# Mutating a minibinder against molybdenum cofactor guanylyltransferase

Target, molybdenum cofactor guanylyltransferase: MSKQDHLPAIILASGLSRRMGSDKTQMLLGGRPLIAHILERLRMQADPVWINAPSDYPLDLGIPNYADPLPDRPGPLAGVLAGLMALERHDEQYSHILTVPGDTPFLPHDLVERLRAVATTGTIILAASGGRTHPVIALWPKNLASDLAVWLDDPHHRRVFDFVDRHPRVIVDFLMVDTDLGSQDPFFNINTPEDLKQAEALLQKGI

Starting binder: MQRASKEERERLLERFVLLSEIRFENYRRGRPDSKKLNAEYRAIKKELKANGYSLYALIKAFADDFWVRTYNQ

Computed backbone of the complex, before any changes:
Amino acid sequence: MSKQDHLPAIILASGLSRRMGSDKTQMLLGGRPLIAHILERLRMQADPVWINAPSDYPLDLGIPNYADPLPDRPGPLAGVLAGLMALERHDEQYSHILTVPGDTPFLPHDLVERLRAVATTGTIILAASGGRTHPVIALWPKNLASDLAVWLDDPHHRRVFDFVDRHPRVIVDFLMVDTDLGSQDPFFNINTPEDLKQAEALLQKGI
Amino acid sequence: MQRASKEERERLLERFVLLSEIRFENYRRGRPDSKKLNAEYRAIKKELKANGYSLYALIKAFADDFWVRTYNQ
Repeated sequence: MSKQDHLPAIILASGLSRRMGSDKTQMLLGGRPLIAHILERLRMQADPVWINAPSDYPLDLGIPNYADPLPDRPGPLAGVLAGLMALERHDEQYSHILTVPGDTPFLPHDLVERLRAVATTGTIILAASGGRTHPVIALWPKNLASDLAVWLDDPHHRRVFDFVDRHPRVIVDFLMVDTDLGSQDPFFNINTPEDLKQAEALLQKGI
Repeated sequence: MQRASKEERERLLERFVLLSEIRFENYRRGRPDSKKLNAEYRAIKKELKANGYSLYALIKAFADDFWVRTYNQ
């Protein structure tokens, strides 16, 4: 109980909604915003839970919002930096922060347990499934904030794995989930209307 | 390394934060930064670094002000 209550998480929802015309974190899945499903899954395994979203994000989720701290450096690493900086504003007892993207509604219920089990000081812990590593489903050690800030000052430093590969890391593989609709990636993300239809079907089956 | 007074450093930092907010608003609205804004931003950033501010400290100063203003409004 007490160890589980001290792992903070931040939902990365600061994507380029202007480019796509709508913010997918607000798309309805089962009548509720996509982000609400993600928050529900995280609340059972992380505390506190924060959001990294634009400062004018329209949904009131009852959790603090830490918008990207770097103008003109879009991308998930800016959200990771926001999470690390938010961590510094709070109790120093935290060693890592969990990031998750704002488009992955069916996060494993044991996500934190599995990642935390291999966490050590200074090591990035990444989730993987289906033969892919998910670079923004990860535990980030608190001591990376300054290095990441310096890294992001160079506009050529855009790819997440270029930063990650500079640091010690461990990858934790998650199994596919068997459902009535077949084998399903637990980190299934919603990008298209077809993805949303699939997510609706999975939700009805109790994933 | 140059050593401005504490008051001078605080004024520079406040100005840096203000310029950063203007640049952030321009980015949000798809507007380019003016040549004057870019020049002033680069100059004040360089002066703050010469006075012992790390890049992280500057980003943190902006974020601390930015999050208080936007989160509490």

All structures and binding outcomes here come from computation rather than experiment.

## Mutant 1: Y27T + L55G + K60L

Y27T + L55G + K60L gives a large predicted loss against the starting binder, which remains the parent. In the parent, Y27 on helix 1 rests on target P74, while on helix 3, L55 meets target V150 and D153 and K60 meets target M85. The mutant has no reliable pose. Lost packing and a helix-loosening glycine are plausible causes, but the mutations cannot be separated.

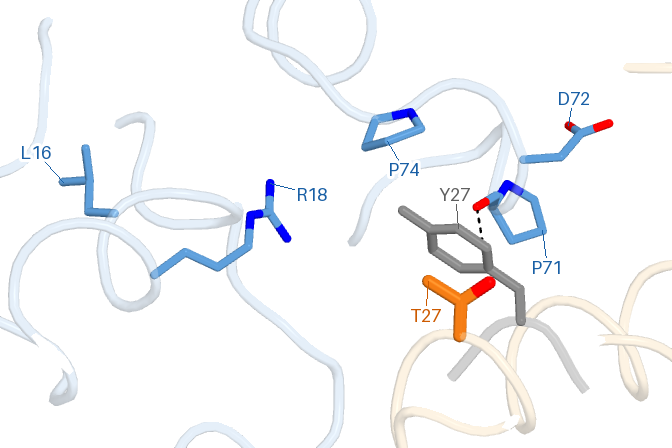
Y27T near target P71, D72 and P74, with the old side chain gray, the new one orange and target residues blue. Only one of the repeated predictions is pictured each time, with dashes for its possible hydrogen bonds; a bond that most other predictions lack is treated as absent in the text.

## Mutant 2: L55A

L55A leaves predicted binding about the same, so the parent stays. Alanine still touches target V150 and D153, suggesting that leucine's extra bulk contributes little. Elsewhere, binder I59 picks up target L81, while binder K45 comes near the similarly charged target R73.

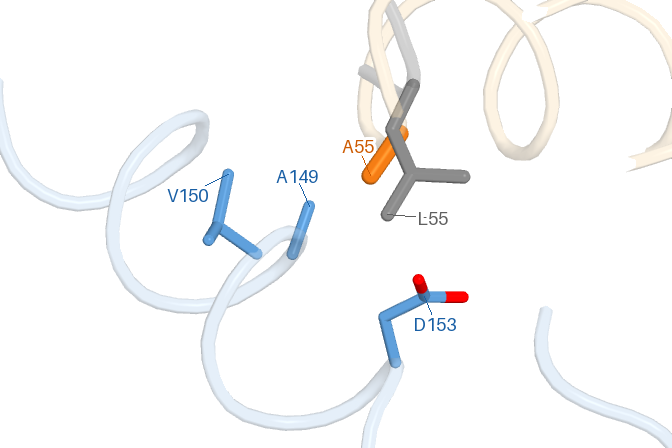
L55A beside target A149, V150 and D153.

## Mutant 3: L55I

L55I is predicted to strengthen binding and becomes the parent. Isoleucine keeps target V150 and D153 and adds A149, perhaps because branching close to the backbone fits this target helix better. Binder I59 again reaches target L81, although that contact brought no net benefit with alanine.

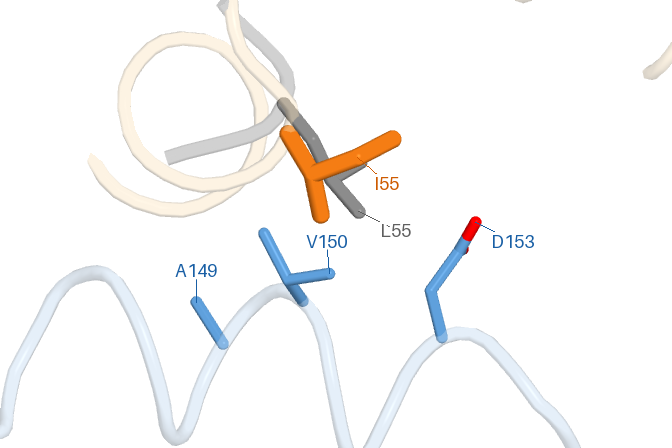
L55I beside target A149, V150 and D153.

## Mutant 4: I59E

With I59E, predicted binding weakens sharply, and the mutation is dropped. The parent's I59, on helix 3, nestles among target P69, L70, L81, M85 and A149. Glutamate yields no dependable complex, probably because a carboxylate would shed its water in this nonpolar pocket without finding a partner.

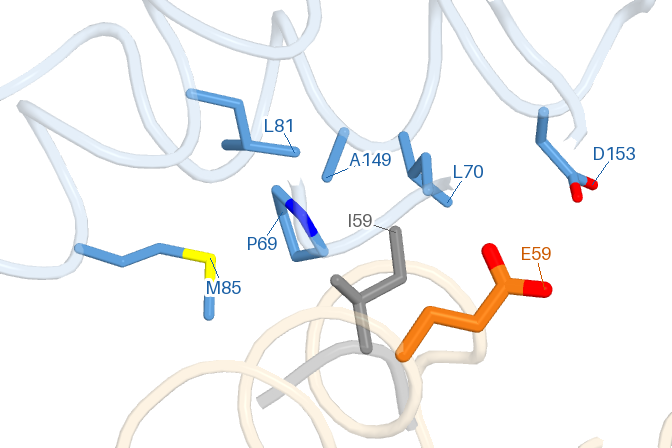
I59E laid onto the parent's pose, among target P69, L70, L81, M85 and A149.

## Mutant 5: Y27F + I55L + F66Y

A predicted loss follows Y27F + I55L + F66Y, and the parent is kept. Binder residue 27 shifts from target P71 to P74. On helix 3, binder Y66 gains a hydrogen bond to target S55 but lets go of target A67. Restoring leucine removes the contacts with target A149 and L81 seen in mutant 3, so that reversal may explain part of the loss.

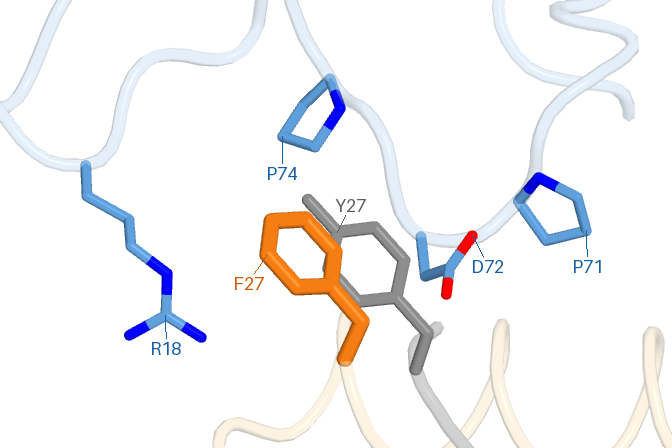
Y27F near target R18, P71, D72 and P74.

## Mutant 6: Y71W

Y71W brings a predicted gain and is carried forward. The tyrosine, near the end of helix 3, lay against target P64. Tryptophan instead packs against target Y66 and R89 and hydrogen-bonds to the backbone of target N65. The indole probably suits this site by combining a broad face with an NH donor.

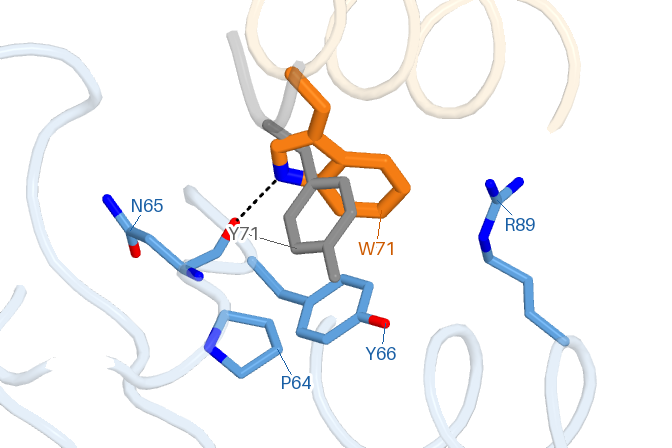
Y71W among target P64, N65, Y66 and R89.

## Mutant 7: F66Y

F66Y alone makes no appreciable difference to predicted binding and is not retained. Phenylalanine contacts target S55 and A67; tyrosine stays on S55 and hydrogen-bonds to it, but loses A67. The new bond and the lost packing may roughly cancel.

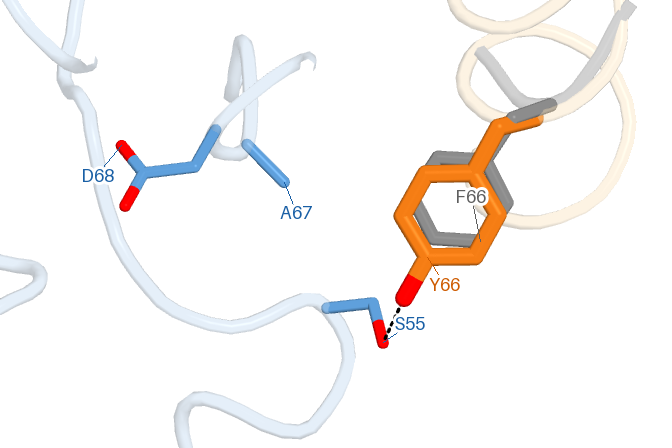
F66Y beside target S55, A67 and D68.

## Mutant 8: R23N + A63H + F66M

R23N + A63H + F66M is predicted to weaken binding greatly, leaving the parent in place. No convincing pose emerges. In the parent, R23 on helix 1 forms a salt bridge with target D72, which neutral asparagine cannot replace. On helix 3, A63 grazes target P69 and M85, where histidine might crowd, and methionine removes the ring lying on target S55 and A67. Any of these could contribute.

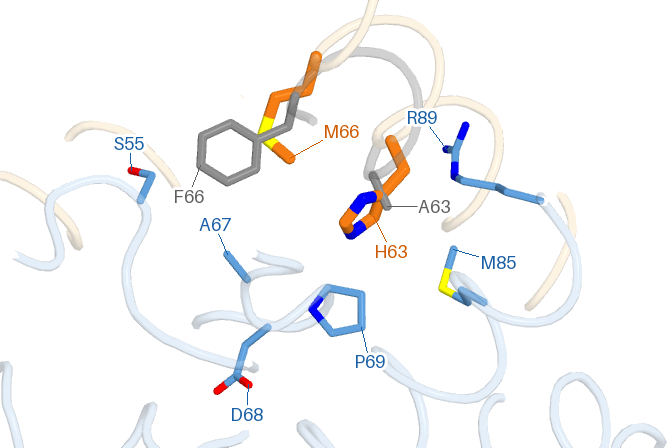
A63H + F66M near target S55, A67, P69 and M85.

## Mutant 9: F24Y + G30K + V68A

Predicted binding holds roughly level with F24Y + G30K + V68A, so the parent is unchanged. On helix 1, Y24 preserves phenylalanine's packing on target P71 and adds a hydrogen bond to target S55. Binder loop residue 30 makes no lasting target contact in either form. V68A, on helix 3, removes a faint contact with target R89, and binder W71 also loses that arginine, possibly offsetting the new bond.

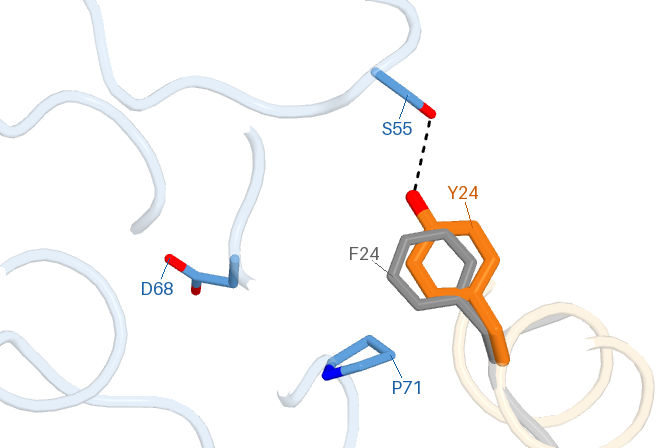
F24Y near target S55, D68 and P71.

## Mutant 10: I55L + K60L + F62Y

I55L + K60L + F62Y produces a large predicted loss and is discarded. The complex cannot be modelled with confidence. All three sites lie on helix 3, where the parent's I55 touches target A149, V150 and D153, F62 touches target P69, and K60 lies on target M85 near the positive R89. Leucine at 55 allowed a pose earlier, so suspicion falls on the other two. K60L also appeared in mutant 1, but neither mutant isolates it.

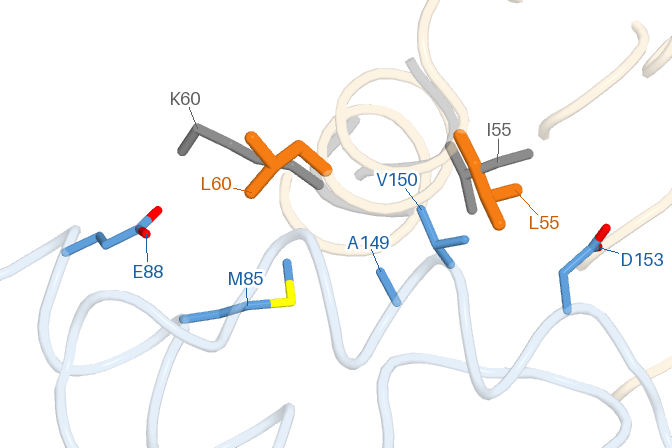
I55L + K60L near target M85, E88, A149, V150 and D153.

## Mutant 11: S20K + K45R + K60R

For S20K + K45R + K60R the predicted loss is large, and the parent stands. On helix 1, S20 brushed target P71, whereas K20 brushes target P69, L70 and D72. On helix 2, R45 maintains lysine's salt bridge to target D153. R60 keeps its packing on target M85, adds a hydrogen bond to that residue's backbone and a salt bridge to target E88, and remains near target R89. Binder I59 loses target L81, but the contacts do not readily explain so steep a decline.

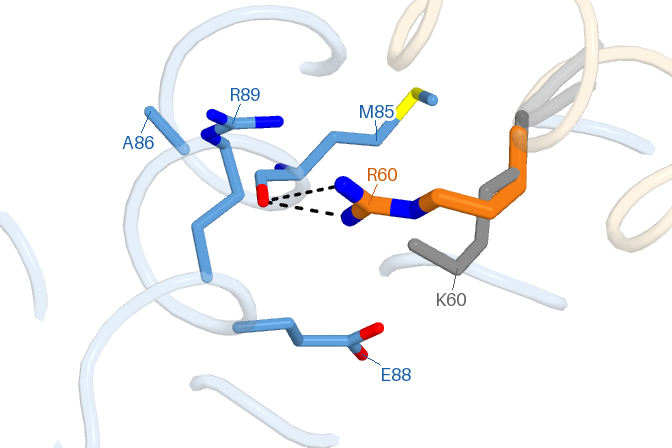
K60R beside target M85, A86, E88 and R89.

## Mutant 12: F24Y + G30K + F66Y

Together, F24Y + G30K + F66Y give a predicted gain, making this mutant the parent. Binder Y24 still packs on target P71 and now hydrogen-bonds to the backbone of target D68. Binder Y66 hydrogen-bonds to target S55 while keeping phenylalanine's packing on both S55 and A67. K30 has no persistent target contact.

All three mutations appeared earlier, in mutants 7 and 9, without a predicted benefit. There, each tyrosine bonded to target S55; here they take separate partners, and valine remains at binder position 68. The combination may be what matters, and no single mutation can take the credit.

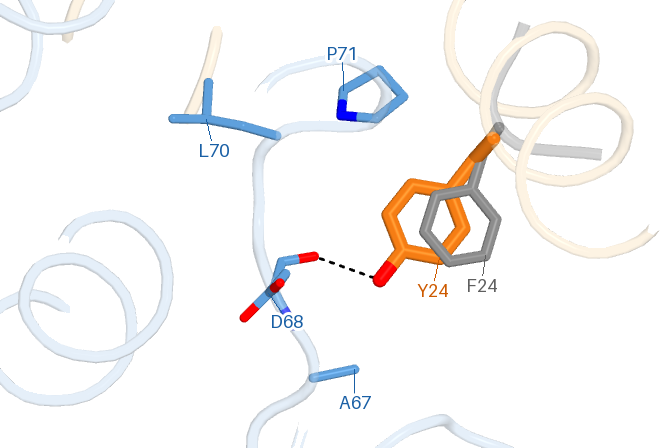
F24Y beside target A67, D68, L70 and P71.

## Mutant 13: S20E

S20E is predicted to weaken binding severely and is set aside. The parent's serine only skims target P71, yet glutamate leaves no trustworthy pose. Repulsion from target D68 and D72 is conceivable, but lysine here also accompanied a large predicted loss, so limited room may matter too. The contacts do not settle it.

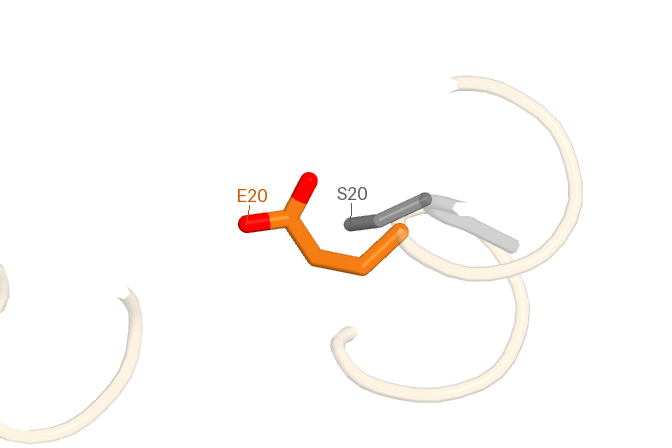
S20E, with no target residue close enough to be drawn.

## Mutant 14: S20E + E21S + I59T

S20E + E21S + I59T also shows a large predicted loss, and the parent is retained. Again the pose is unresolved. E21, on helix 1, had no regular target contact, whereas I59 filled the target's nonpolar pocket. Because S20E alone is this damaging, the mutant says little about the other two mutations.

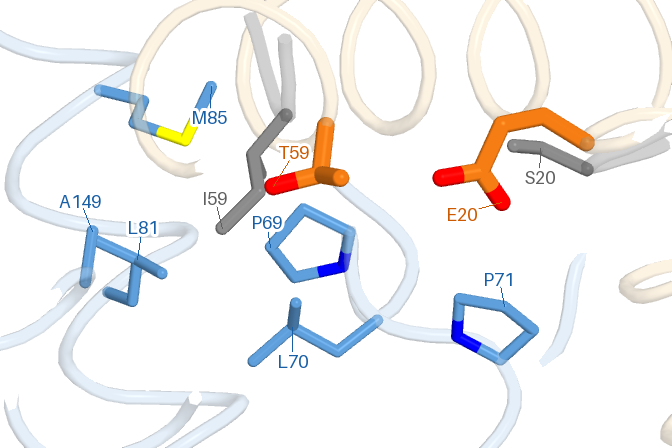
I59T + S20E laid onto the parent's pose, near target P69, L70, P71, L81, M85 and A149.

## Mutant 15: I59T

On its own, I59T causes a large predicted loss and is not adopted. No credible pose remains. Threonine shares isoleucine's branching but is shorter and carries a hydroxyl. Together with I59E, this suggests that the pocket of target P69, L70, L81, M85 and A149 needs nonpolar bulk.

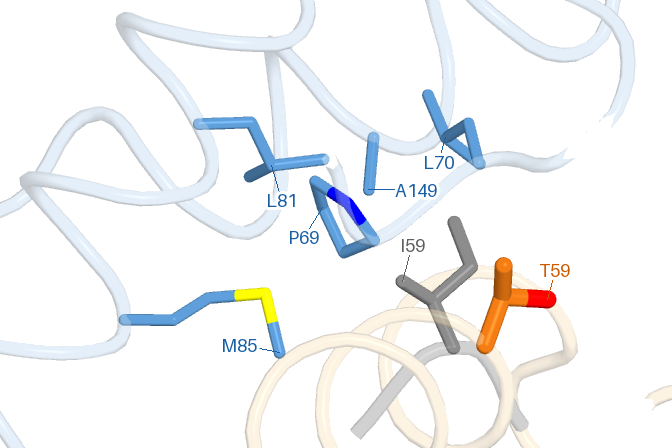
I59T laid onto the parent's pose, among target P69, L70, L81, M85 and A149.

## The final design

Mutant 12 is the best overall, carrying F24Y + G30K + L55I + F66Y + Y71W. Its interface is modelled with confidence, and it is predicted to bind far more strongly than the starting binder.

Final binder: MQRASKEERERLLERFVLLSEIRYENYRRKRPDSKKLNAEYRAIKKELKANGYSIYALIKAFADDYWVRTWNQ

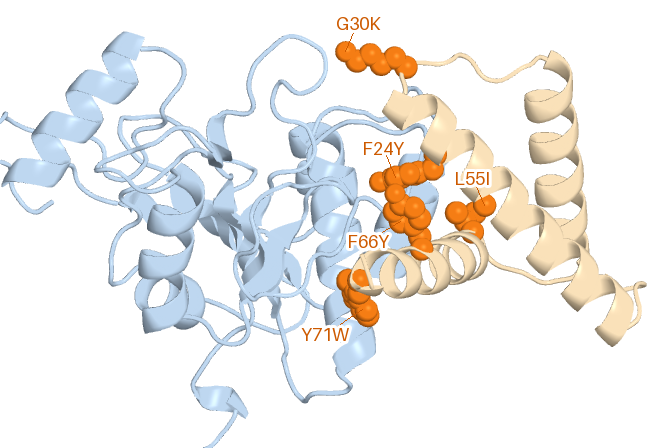
The final complex, with the target pale blue, the binder pale orange and side chains that differ from the start as orange spheres.

## What this target wants

The predictions favor an interface carried by binder helix 3, with isoleucine at 59 in the nonpolar pocket and at 55 against target V150 and D153. Tryptophan is preferred at 71, where it reaches target Y66, R89 and the N65 backbone. Tyrosines at 24 and 66 are favored as a pair, alongside K30, each combining packing with its own hydrogen bond.

Other modelled contacts look worth preserving, though none was tested alone. Binder Y56 hydrogen-bonds to target E88 and packs around M85 and A149. Binder W67 lies against target Y66, A82, M85 and R89 and bonds to the target A67 backbone. Salt bridges join binder R23, R28, K45 and D64 to target D72, D56, D153 and R89, respectively.

The predictions argue against polar or charged residues at binder position 59 and glutamate at 20. Replacing K60 or enlarging A63 also warrants caution, although that evidence comes only from combined mutations.